Mutating a nanobody against mycothiol acetyltransferase

The target was a bacterial mycothiol acetyltransferase: MEVDLVIRPAAACDCETIASFNCHLAMESEGRLLDRNVVAGGVARALEHPAYCRYFVAEIQGQVIGQTMITFEWSDWENGLIWWIQSVYIHPDYRRQGYFRKIFEWIVEQVRQDPDAVGLRLYVDRHNQPALATYEKLGMSRMDYLIYELKYKQDGDS

The starting nanobody, numbered sequentially along its chain, was: QVQLQESGGGSVQAGGSLKLSCAASGRTDSINIMGWFRQAPGQDREFVATIDRVRLPFYADSVKGRFTISRDNAKNTGYLQMNSLKPEDTAVYYCAAGTGGVSTEAEHYDYWGQGTQVTVSS

Structure prediction before any mutation:
């Protein structure tokens, strides 16, 4: 049986699936319950603003089995856009079959083909040893910066 | 407004299998998550598994690889296939449903069934 992974921009018909993936990602990685209605709204708005963020879905035989969300940062020092991988989610039944690597390599190819792109970055929890090892094997390097935050709004009900 | 009815409980020897069903009736169009919790005597209710409308499942670590949750949206029915059962799986199993996103906390499930007993003998 031939199995072809297809990666494409997300469309409105993908919103419910992407919202489900985002809720599961938060629960699996952080034990965090997201508000499904807020997430679904955020996905829908993201699809209308491709200059700020883009969702891509990965399909096998018409079934969406994964997704990634990219945001963009302008770098005046590099005179271009830094692509940020904000999330990658793969359906549990398709894990450890090389699909994460295929999605990552696809993103790298999109960055390489984009004349405005100057880099690719992501955030990862410093305690997530499997993810850290994976990104290093994929050729990424750890940066020396820390993230500081000043919150203006508290999280909703918890 | 939503009623849940479990079935399929019973007794089985360790290593055996059981399949639980949860039929939802009433105003089921708002249900997103359908899940299973269990409670052994003298213990708090414990999350087992949940599945959302797009049939993406989430499992407690203690049951991963042994239990499979599924749902038939046309029949408004959820299922829990329990394989490789252990005496520690003995409990009353409750079906639950909610309108929100995936959650392991009972307070986020608005509707509950009456429970069905599962007994696993060694």
């Amino acid at each position: 049986m031939e199995v072809d992974l297809v990666i494409r921009p997300a469309a409105a018909c993908d919103c419910e699936t992407i919202a489900s993936f985002n809720c599961h990602l938060a629960m699996e990685s952080e034990g965090r319950l997201l508000d499904r209605n807020v997430v679904a709204g955020g996905v829908a708005r993201a699809l209308e603003h491709p200059a700020y963020c883009r969702y891509f879905v990965a399909e096998i035989q018409g079934q969406v089995i994964g997704q990634t969300m990219i945001t963009f940062e302008w770098s005046d020092w590099e005179n271009g856009l830094i692509w940020w991988i904000q999330s990658v989610y793969i359906h549990p039944d398709y894990r450890r079959q090389g699909y994460f690597r295929k999605i990552f390599e696809w993103i790298v190819e999109q960055v390489r083909q984009d004349p405005d792109a100057v880099g690719l970055r992501l955030y990862v929890d410093r305690h997530n040893q499997p993810a850290l090892a994976t990104y290093e094997k994929l050729g990424m390097s750890r940066m020396d910066y820390l993230i500081y935050e000043l919150k203006y709004k508290q999280d909703g009900d918890s | 407004q939503v009623q849940l009815q479990e079935s399929g409980g019973g007794s089985v020897q360790a290593g055996g299998s059981l399949k639980l069903s949860c039929a939802a009736s009433g105003r089921t169009d708002s249900i997103n998550i359908m899940g299973w919790f269990r409670q052994a005597p003298g213990q708090d209710r414990e999350f087992v598994a949940t599945i959302d409308r797009v049939r993406l499942p989430f499992y407690a670590d203690s049951v991963k690889g042994r239990f499979t949750i599924s749902r038939d949206n046309a029949k408004n029915t959820g299922y829990l296939q329990m394989n490789s059962l252990k005496p520690e799986d003995t409990a009353v199993y409750y079906c639950a449903a909610g309108t929100g996103g995936v959650s392991t906390e009972a307070e986020h499930y608005d509707y509950w069934g009456q429970g069905t007993q599962v007994t696993v003998s060694s």

Every structure and outcome here is a computational prediction, and none has been tested by experiment.

Step 1. We began with Gly101→Ile in the binder's CDR3, where glycine only grazed the target's Leu33 and Arg36. Once this mutation was made, the binder was predicted to grip far more loosely than the parent sequence, meaning the best design so far. No reliable pose emerged, perhaps because a branched hydrophobe crowded the target's loop.

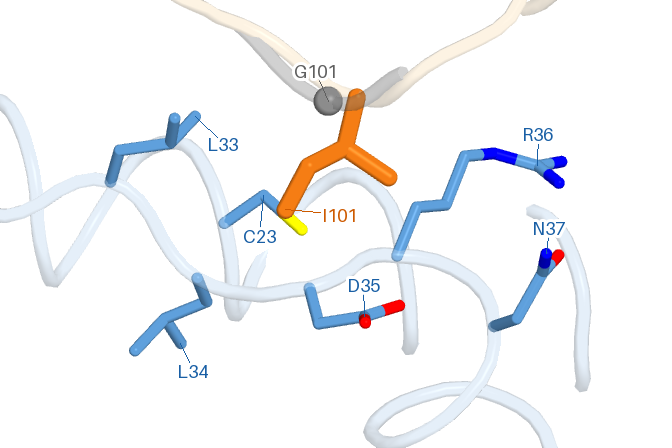
Gly101→Ile overlaid on the parent pose near target Leu33, Leu34 and Arg36, with the old side chain gray, the new one orange and target residues blue. These views use one predicted model apiece and draw its polar contacts as dashes; the text counts only contacts that most of the models share.

Step 2. Next door, Val102→Ile changed a residue that rested on the target's helix at Cys23, His24 and Met27. Predicted binding was, tentatively, unchanged, and we kept valine. Isoleucine packed only on His24, and the binder's Asp52 lost its packing there, so the extra carbon apparently bought nothing.

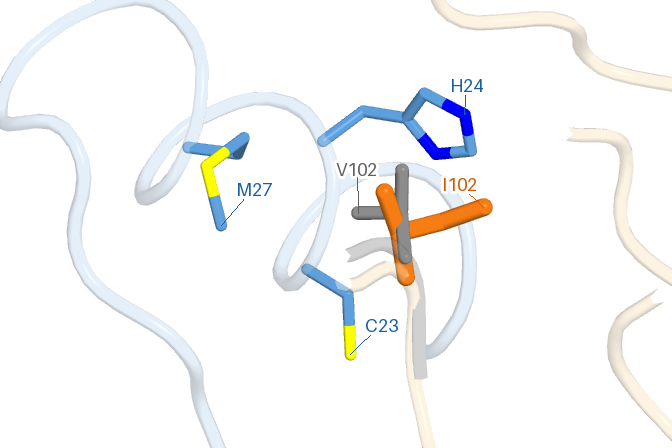
Val102→Ile with target Cys23, His24 and Met27.

Step 3. Gly101→Trp returned to the glycine beside the target's Leu33 and Arg36. The model called it a probable impairment, and glycine stayed. Tryptophan packed on target Ala19, Cys23 and Arg36 and hydrogen-bonded to the Arg36 backbone, but binder Asp52 again lost its packing on His24. Fitting so large a ring may have cost more than its contacts returned.

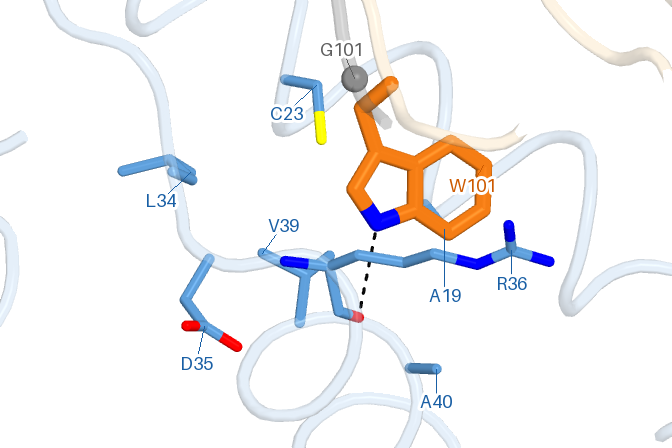
Gly101→Trp with target Ala19, Cys23 and Arg36.

Step 4. In CDR2, Arg53→Asn replaced a side chain that brushed the target's Glu16. The variant was expected to bind on par with the parent sequence and was not kept. The target's Arg36 gained hydrogen bonds from binder Asn53 and Asn32 and a salt bridge with Asp52. These contacts did not explain the flat result, though losing a positive charge near Glu16 may have offset them.

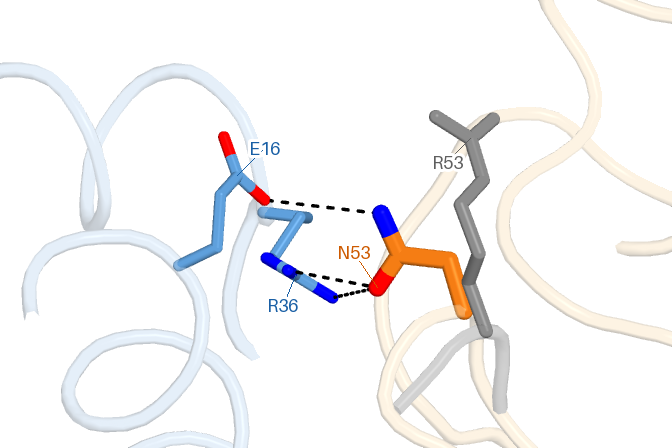
Arg53→Asn with target Glu16 and Arg36.

Step 5. Asp52→Arg altered the CDR2 residue that hydrogen-bonded to the target's Ser20 and lay against His24. This change sharply decreased the binder's predicted affinity, and we dropped it. The model could not place the variant with confidence. A long cation was probably a poor stand-in for a short hydrogen-bond acceptor, especially with target Arg36 nearby.

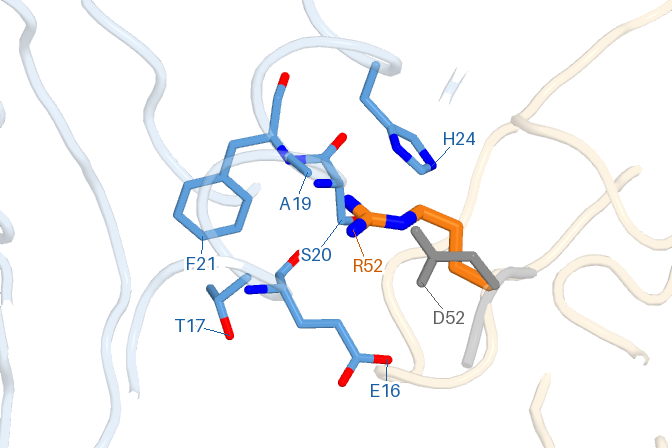
Asp52→Arg overlaid on the parent pose near target Ser20 and His24.

Step 6. Pro57→Val, also in CDR2, replaced a proline in only faint contact with the target's His24 and His91. The substitution greatly reduced computed affinity and was discarded. No dependable pose remained. Such light contacts could hardly account for that, so proline's ring may have been holding the loop in shape.

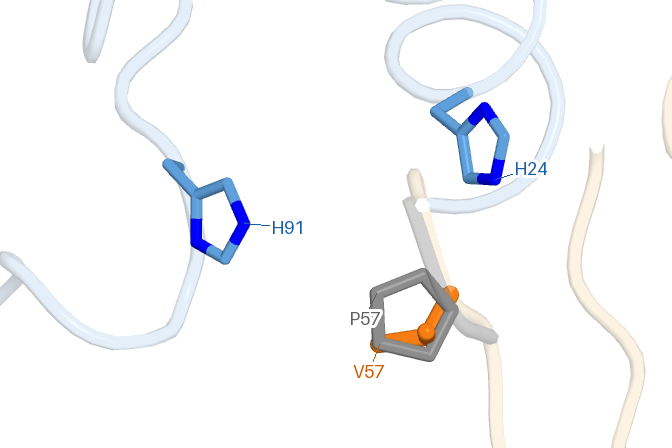
Pro57→Val overlaid on the parent pose near target His24 and His91.

Step 7. Leu56→Asn changed a CDR2 residue nestled among the target's Phe21, His24, Tyr89, His91 and Pro92, its backbone hydrogen-bonded to His24. With this mutation, the binder was predicted to grip more tightly, and it became the parent sequence. Asparagine kept the backbone bond and the packing on Phe21, His24 and His91, and added hydrogen bonds to His24 and Tyr89. The binder's Arg55 backbone now bonded to target His91, and its Pro57 packed on target Pro92. A shorter side chain seemingly let the loop settle closer.

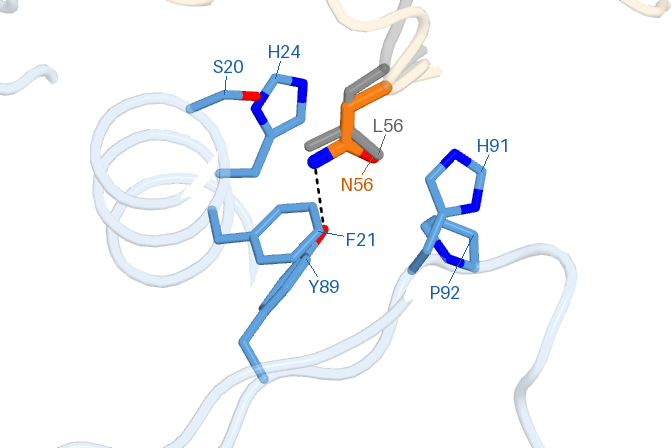
Leu56→Asn with target Phe21, His24, Tyr89, His91 and Pro92.

Step 8. Then came Phe58→Met + Gly101→Tyr. The CDR2 phenylalanine had packed on the target's Met27 and Glu28, while the glycine skimmed Leu33 and Arg36. Predicted binding was much reduced, so neither mutation stayed. The pair gave no trustworthy pose. Bulk at 101 had fared poorly before, but we could not separate its effect from the loss of the ring at 58.

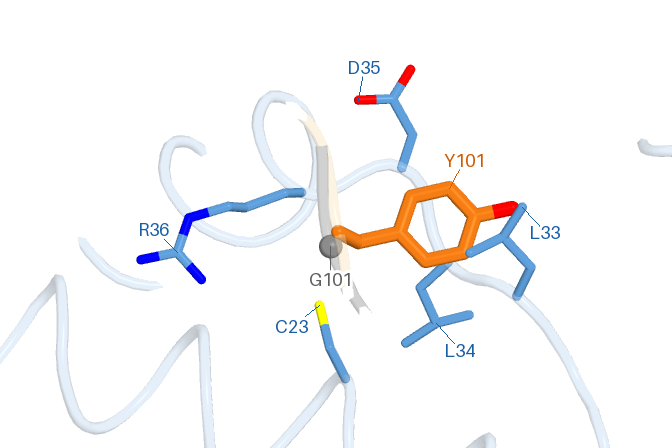
Gly101→Tyr overlaid on the parent pose near target Leu33, Leu34 and Arg36.

Step 9. Asp52→Ala removed the carboxylate that bonded to the target's Ser20 beside His24. The prediction was a severe impairment, and aspartate stayed. The pose became uncertain. Since a small replacement had now fared as badly as a large one, the carboxylate itself probably mattered.

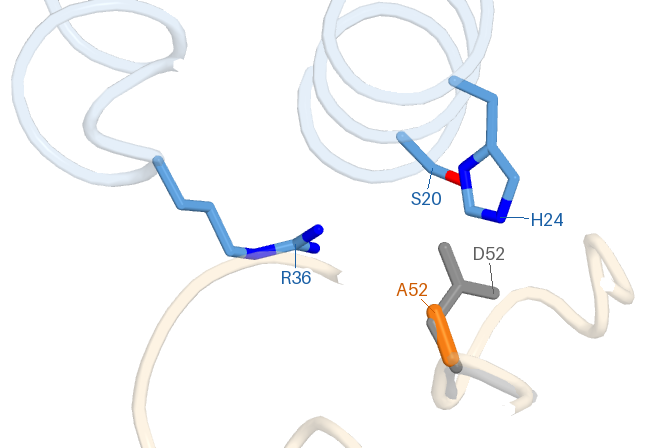
Asp52→Ala overlaid on the parent pose near target Ser20, His24 and Arg36.

Step 10. Pro57→Met + Gly100→Glu paired the proline now resting on the target's Pro92 with a CDR3 glycine at the fringe of target Arg36. The variant was expected to bind far more weakly than the parent sequence and was set aside. It found no convincing pose. Losing proline might have sufficed, leaving the effect of glutamate unknown.

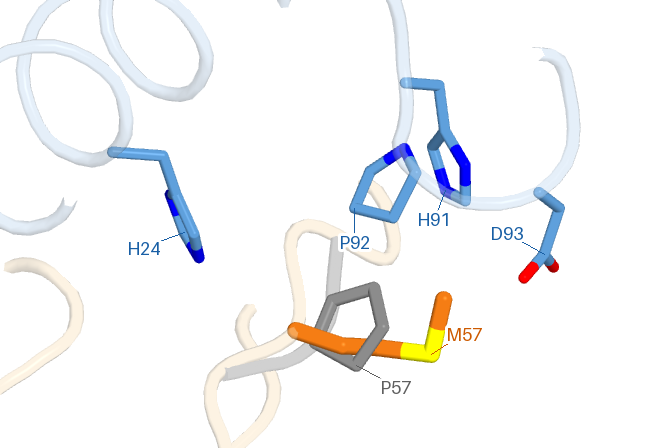
Pro57→Met overlaid on the parent pose near target His91 and Pro92.

Step 11. Pro57→Lys changed that same proline, packed on the target's Pro92, by itself. This change steeply decreased predicted affinity, and proline stayed. Again the complex could not be modelled reliably. Hydrophobic valine and charged lysine had behaved alike, which pointed to a need for proline's backbone constraint.

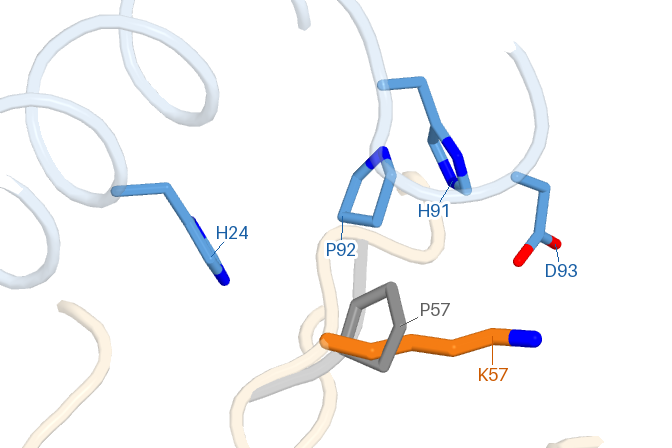
Pro57→Lys overlaid on the parent pose near target His91, Pro92 and Asp93.

Step 12. Gly101→Ser revisited the CDR3 glycine lying loosely by the target's Leu33 and Arg36. The substitution enhanced computed affinity and was carried forward. Serine packed on target Cys23 and Arg36 and hydrogen-bonded to the Leu34 backbone, although binder Asn56 lost its packing on His91. A small hydroxyl could apparently reach the target's backbone without the crowding that larger residues brought.

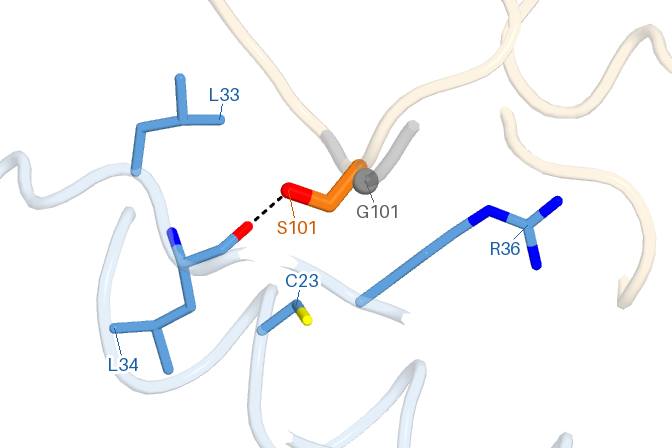
Gly101→Ser with target Cys23, Leu33, Leu34 and Arg36.

Step 13. Arg55→Gly + Asn56→Val changed CDR2 neighbors. Arginine had bonded to the target's His91 through its backbone, while asparagine packed on Phe21 and His24 and bonded to His24 and Tyr89. Once both were changed, the binder was predicted to grip more tightly, giving us a new parent sequence. The backbone bonds to His91 and His24 survived. Valine gave up the Tyr89 hydrogen bond but packed on Phe21, His24, Tyr89 and Pro92, and binder Val54 gained packing on target Ser20. Glycine's flexibility may have helped seat a compact hydrophobe, but neither mutation could be credited alone.

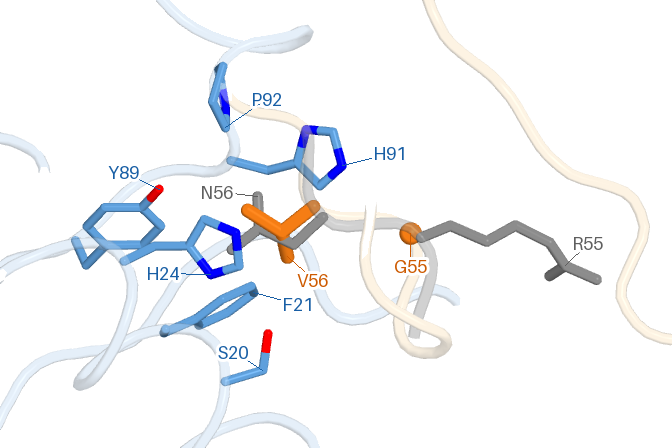
Arg55→Gly + Asn56→Val with target Phe21, His24, Tyr89, His91 and Pro92.

Step 14. Gly55→Glu + Pro57→Thr replaced the glycine bonded to the target's His91 and the proline now packed on His91 and Pro92. Modelled binding was greatly reduced, and we kept neither. No credible pose was found. That fitted the earlier losses of proline, though glutamate near target Asp93 might also have contributed.

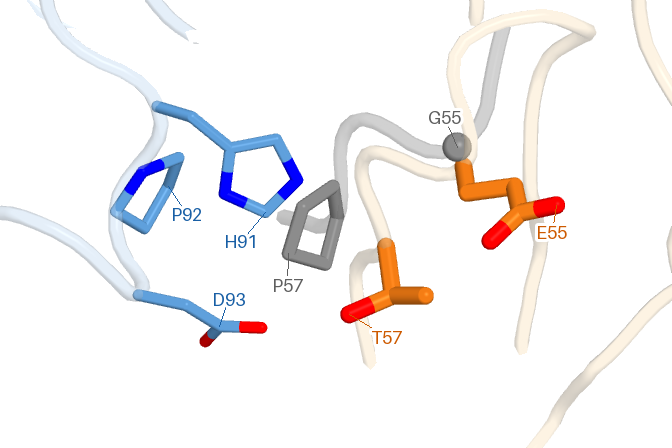
Gly55→Glu + Pro57→Thr overlaid on the parent pose near target His91, Pro92 and Asp93.

Step 15. Val56→Leu restored the starting residue where valine sat among the target's Phe21, His24, Tyr89 and Pro92, its backbone bonded to His24. The model indicated a large impairment, so valine stayed. Leucine touched all those residues and His91 too, but the backbone bonds from binder positions 55 and 56 vanished, as did Val54's packing on target Thr17 and Ser20. In this version of the loop, the longer side chain probably propped the backbone away from the target.

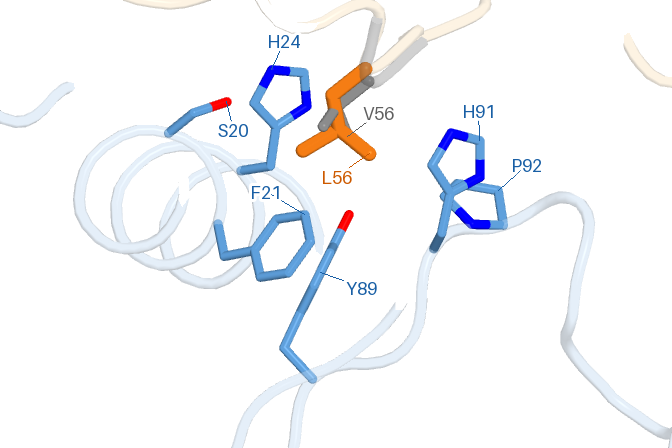
Val56→Leu with target Phe21, His24, Tyr89, His91 and Pro92.

Step 16. Phe58→Pro + Ser101→Ala replaced the ring on the target's Met27 and Glu28, along with the serine that packed on Cys23 and Arg36 and bonded to Leu34. The variant was expected to bind much more weakly than the parent sequence and was dropped. Its placement was uncertain. Losing the ring, losing the hydroxyl or straining CDR2 with another proline could each have been responsible.

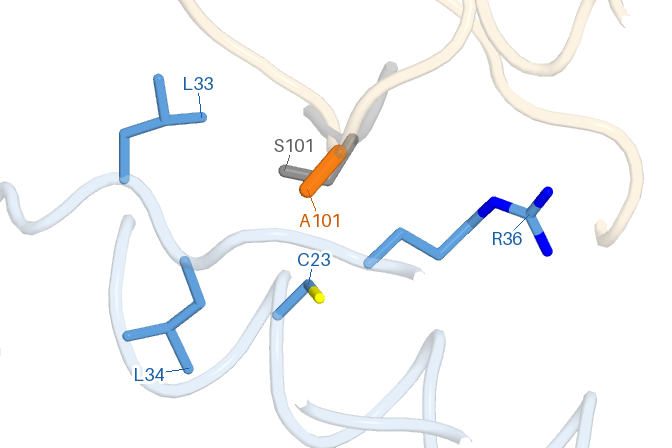
Ser101→Ala with target Cys23, Leu33, Leu34 and Arg36.

Step 17. Val56→Asp + Phe58→Tyr changed the valine in the target's pocket around Phe21 and Tyr89 and the phenylalanine on Met27 and Glu28. Together they greatly decreased predicted affinity and were rejected. The model offered no firm pose. The pocket had accepted neutral asparagine, so burying a charge was a plausible cause, but tyrosine was never tried alone.

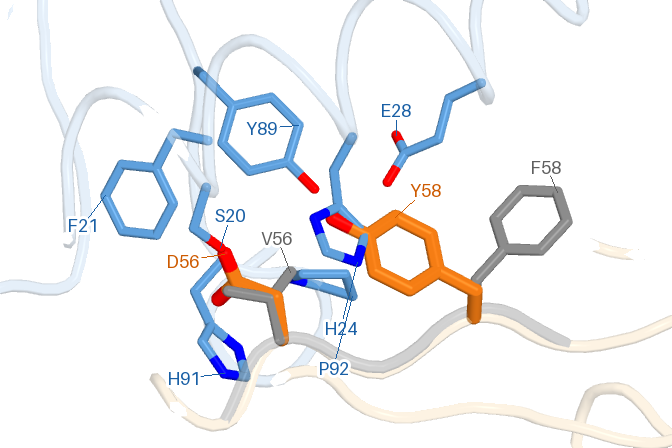
Val56→Asp + Phe58→Tyr overlaid on the parent pose near target Phe21, His24, Glu28 and Tyr89.

Step 18. Thr99→Asn altered a CDR3 residue whose backbone hydrogen-bonded to the target's Arg36. The substitution was about neutral for computed affinity, and threonine stayed. Asparagine preserved that bond and added a side-chain bond to Arg36, which may have gained little over bonding to water.

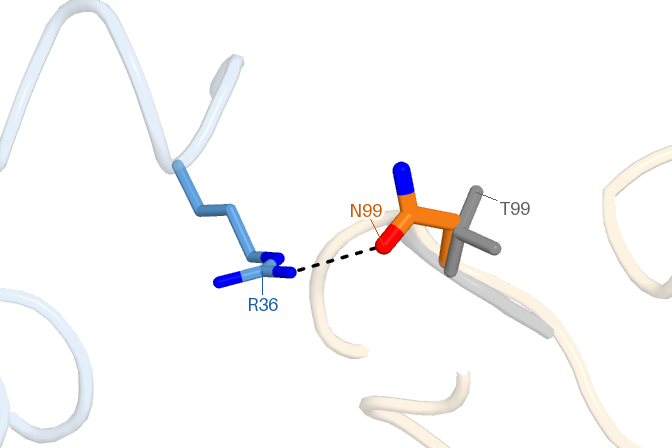
Thr99→Asn with target Arg36.

The best design was therefore the one from step 13, carrying Arg55→Gly + Leu56→Val + Gly101→Ser relative to the start. It was predicted to bind far better than the starting nanobody, with a confidently modelled interface.

Its sequence was: QVQLQESGGGSVQAGGSLKLSCAASGRTDSINIMGWFRQAPGQDREFVATIDRVGVPFYADSVKGRFTISRDNAKNTGYLQMNSLKPEDTAVYYCAAGTGSVSTEAEHYDYWGQGTQVTVSS

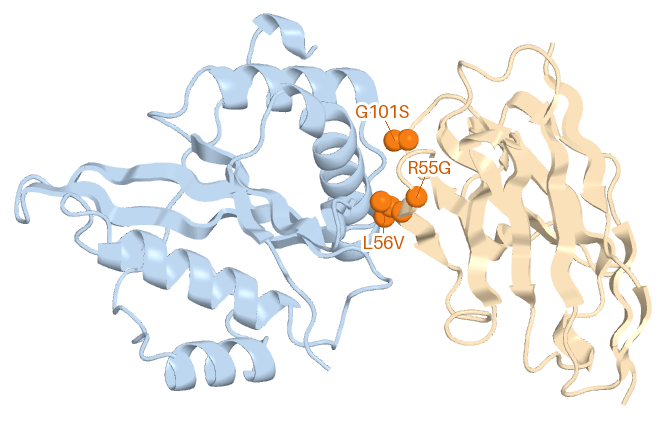
The final complex, with the target pale blue, the binder pale orange and the side chains that differ from the start as orange spheres.

So what did this target want? The predictions favored a CDR2 seated closely against the target's helix and its His91–Pro92 loop. That meant a compact, uncharged residue at binder position 56, best as valine next to Gly55, with backbone bonds to target His24 and His91 intact. They favored Asp52 for bonding to target Ser20, and proline at 57, probably for loop shape. Binder Val54 and Phe58 supplied flanking packing, though Phe58 was only ever changed in pairs.

In CDR3, the predictions favored a small hydrogen-bonding residue, Ser101, facing the target's Leu34 backbone, while Val102 covered Cys23, His24 and Met27 and gained nothing from enlargement. They argued against bulk at 101, replacing Asp52 or Pro57, and leucine or possibly a charge at 56. Extra hydrogen bonds to target Arg36 brought no predicted gain; the models favored small side chains that fitted closely and preserved the backbone contacts.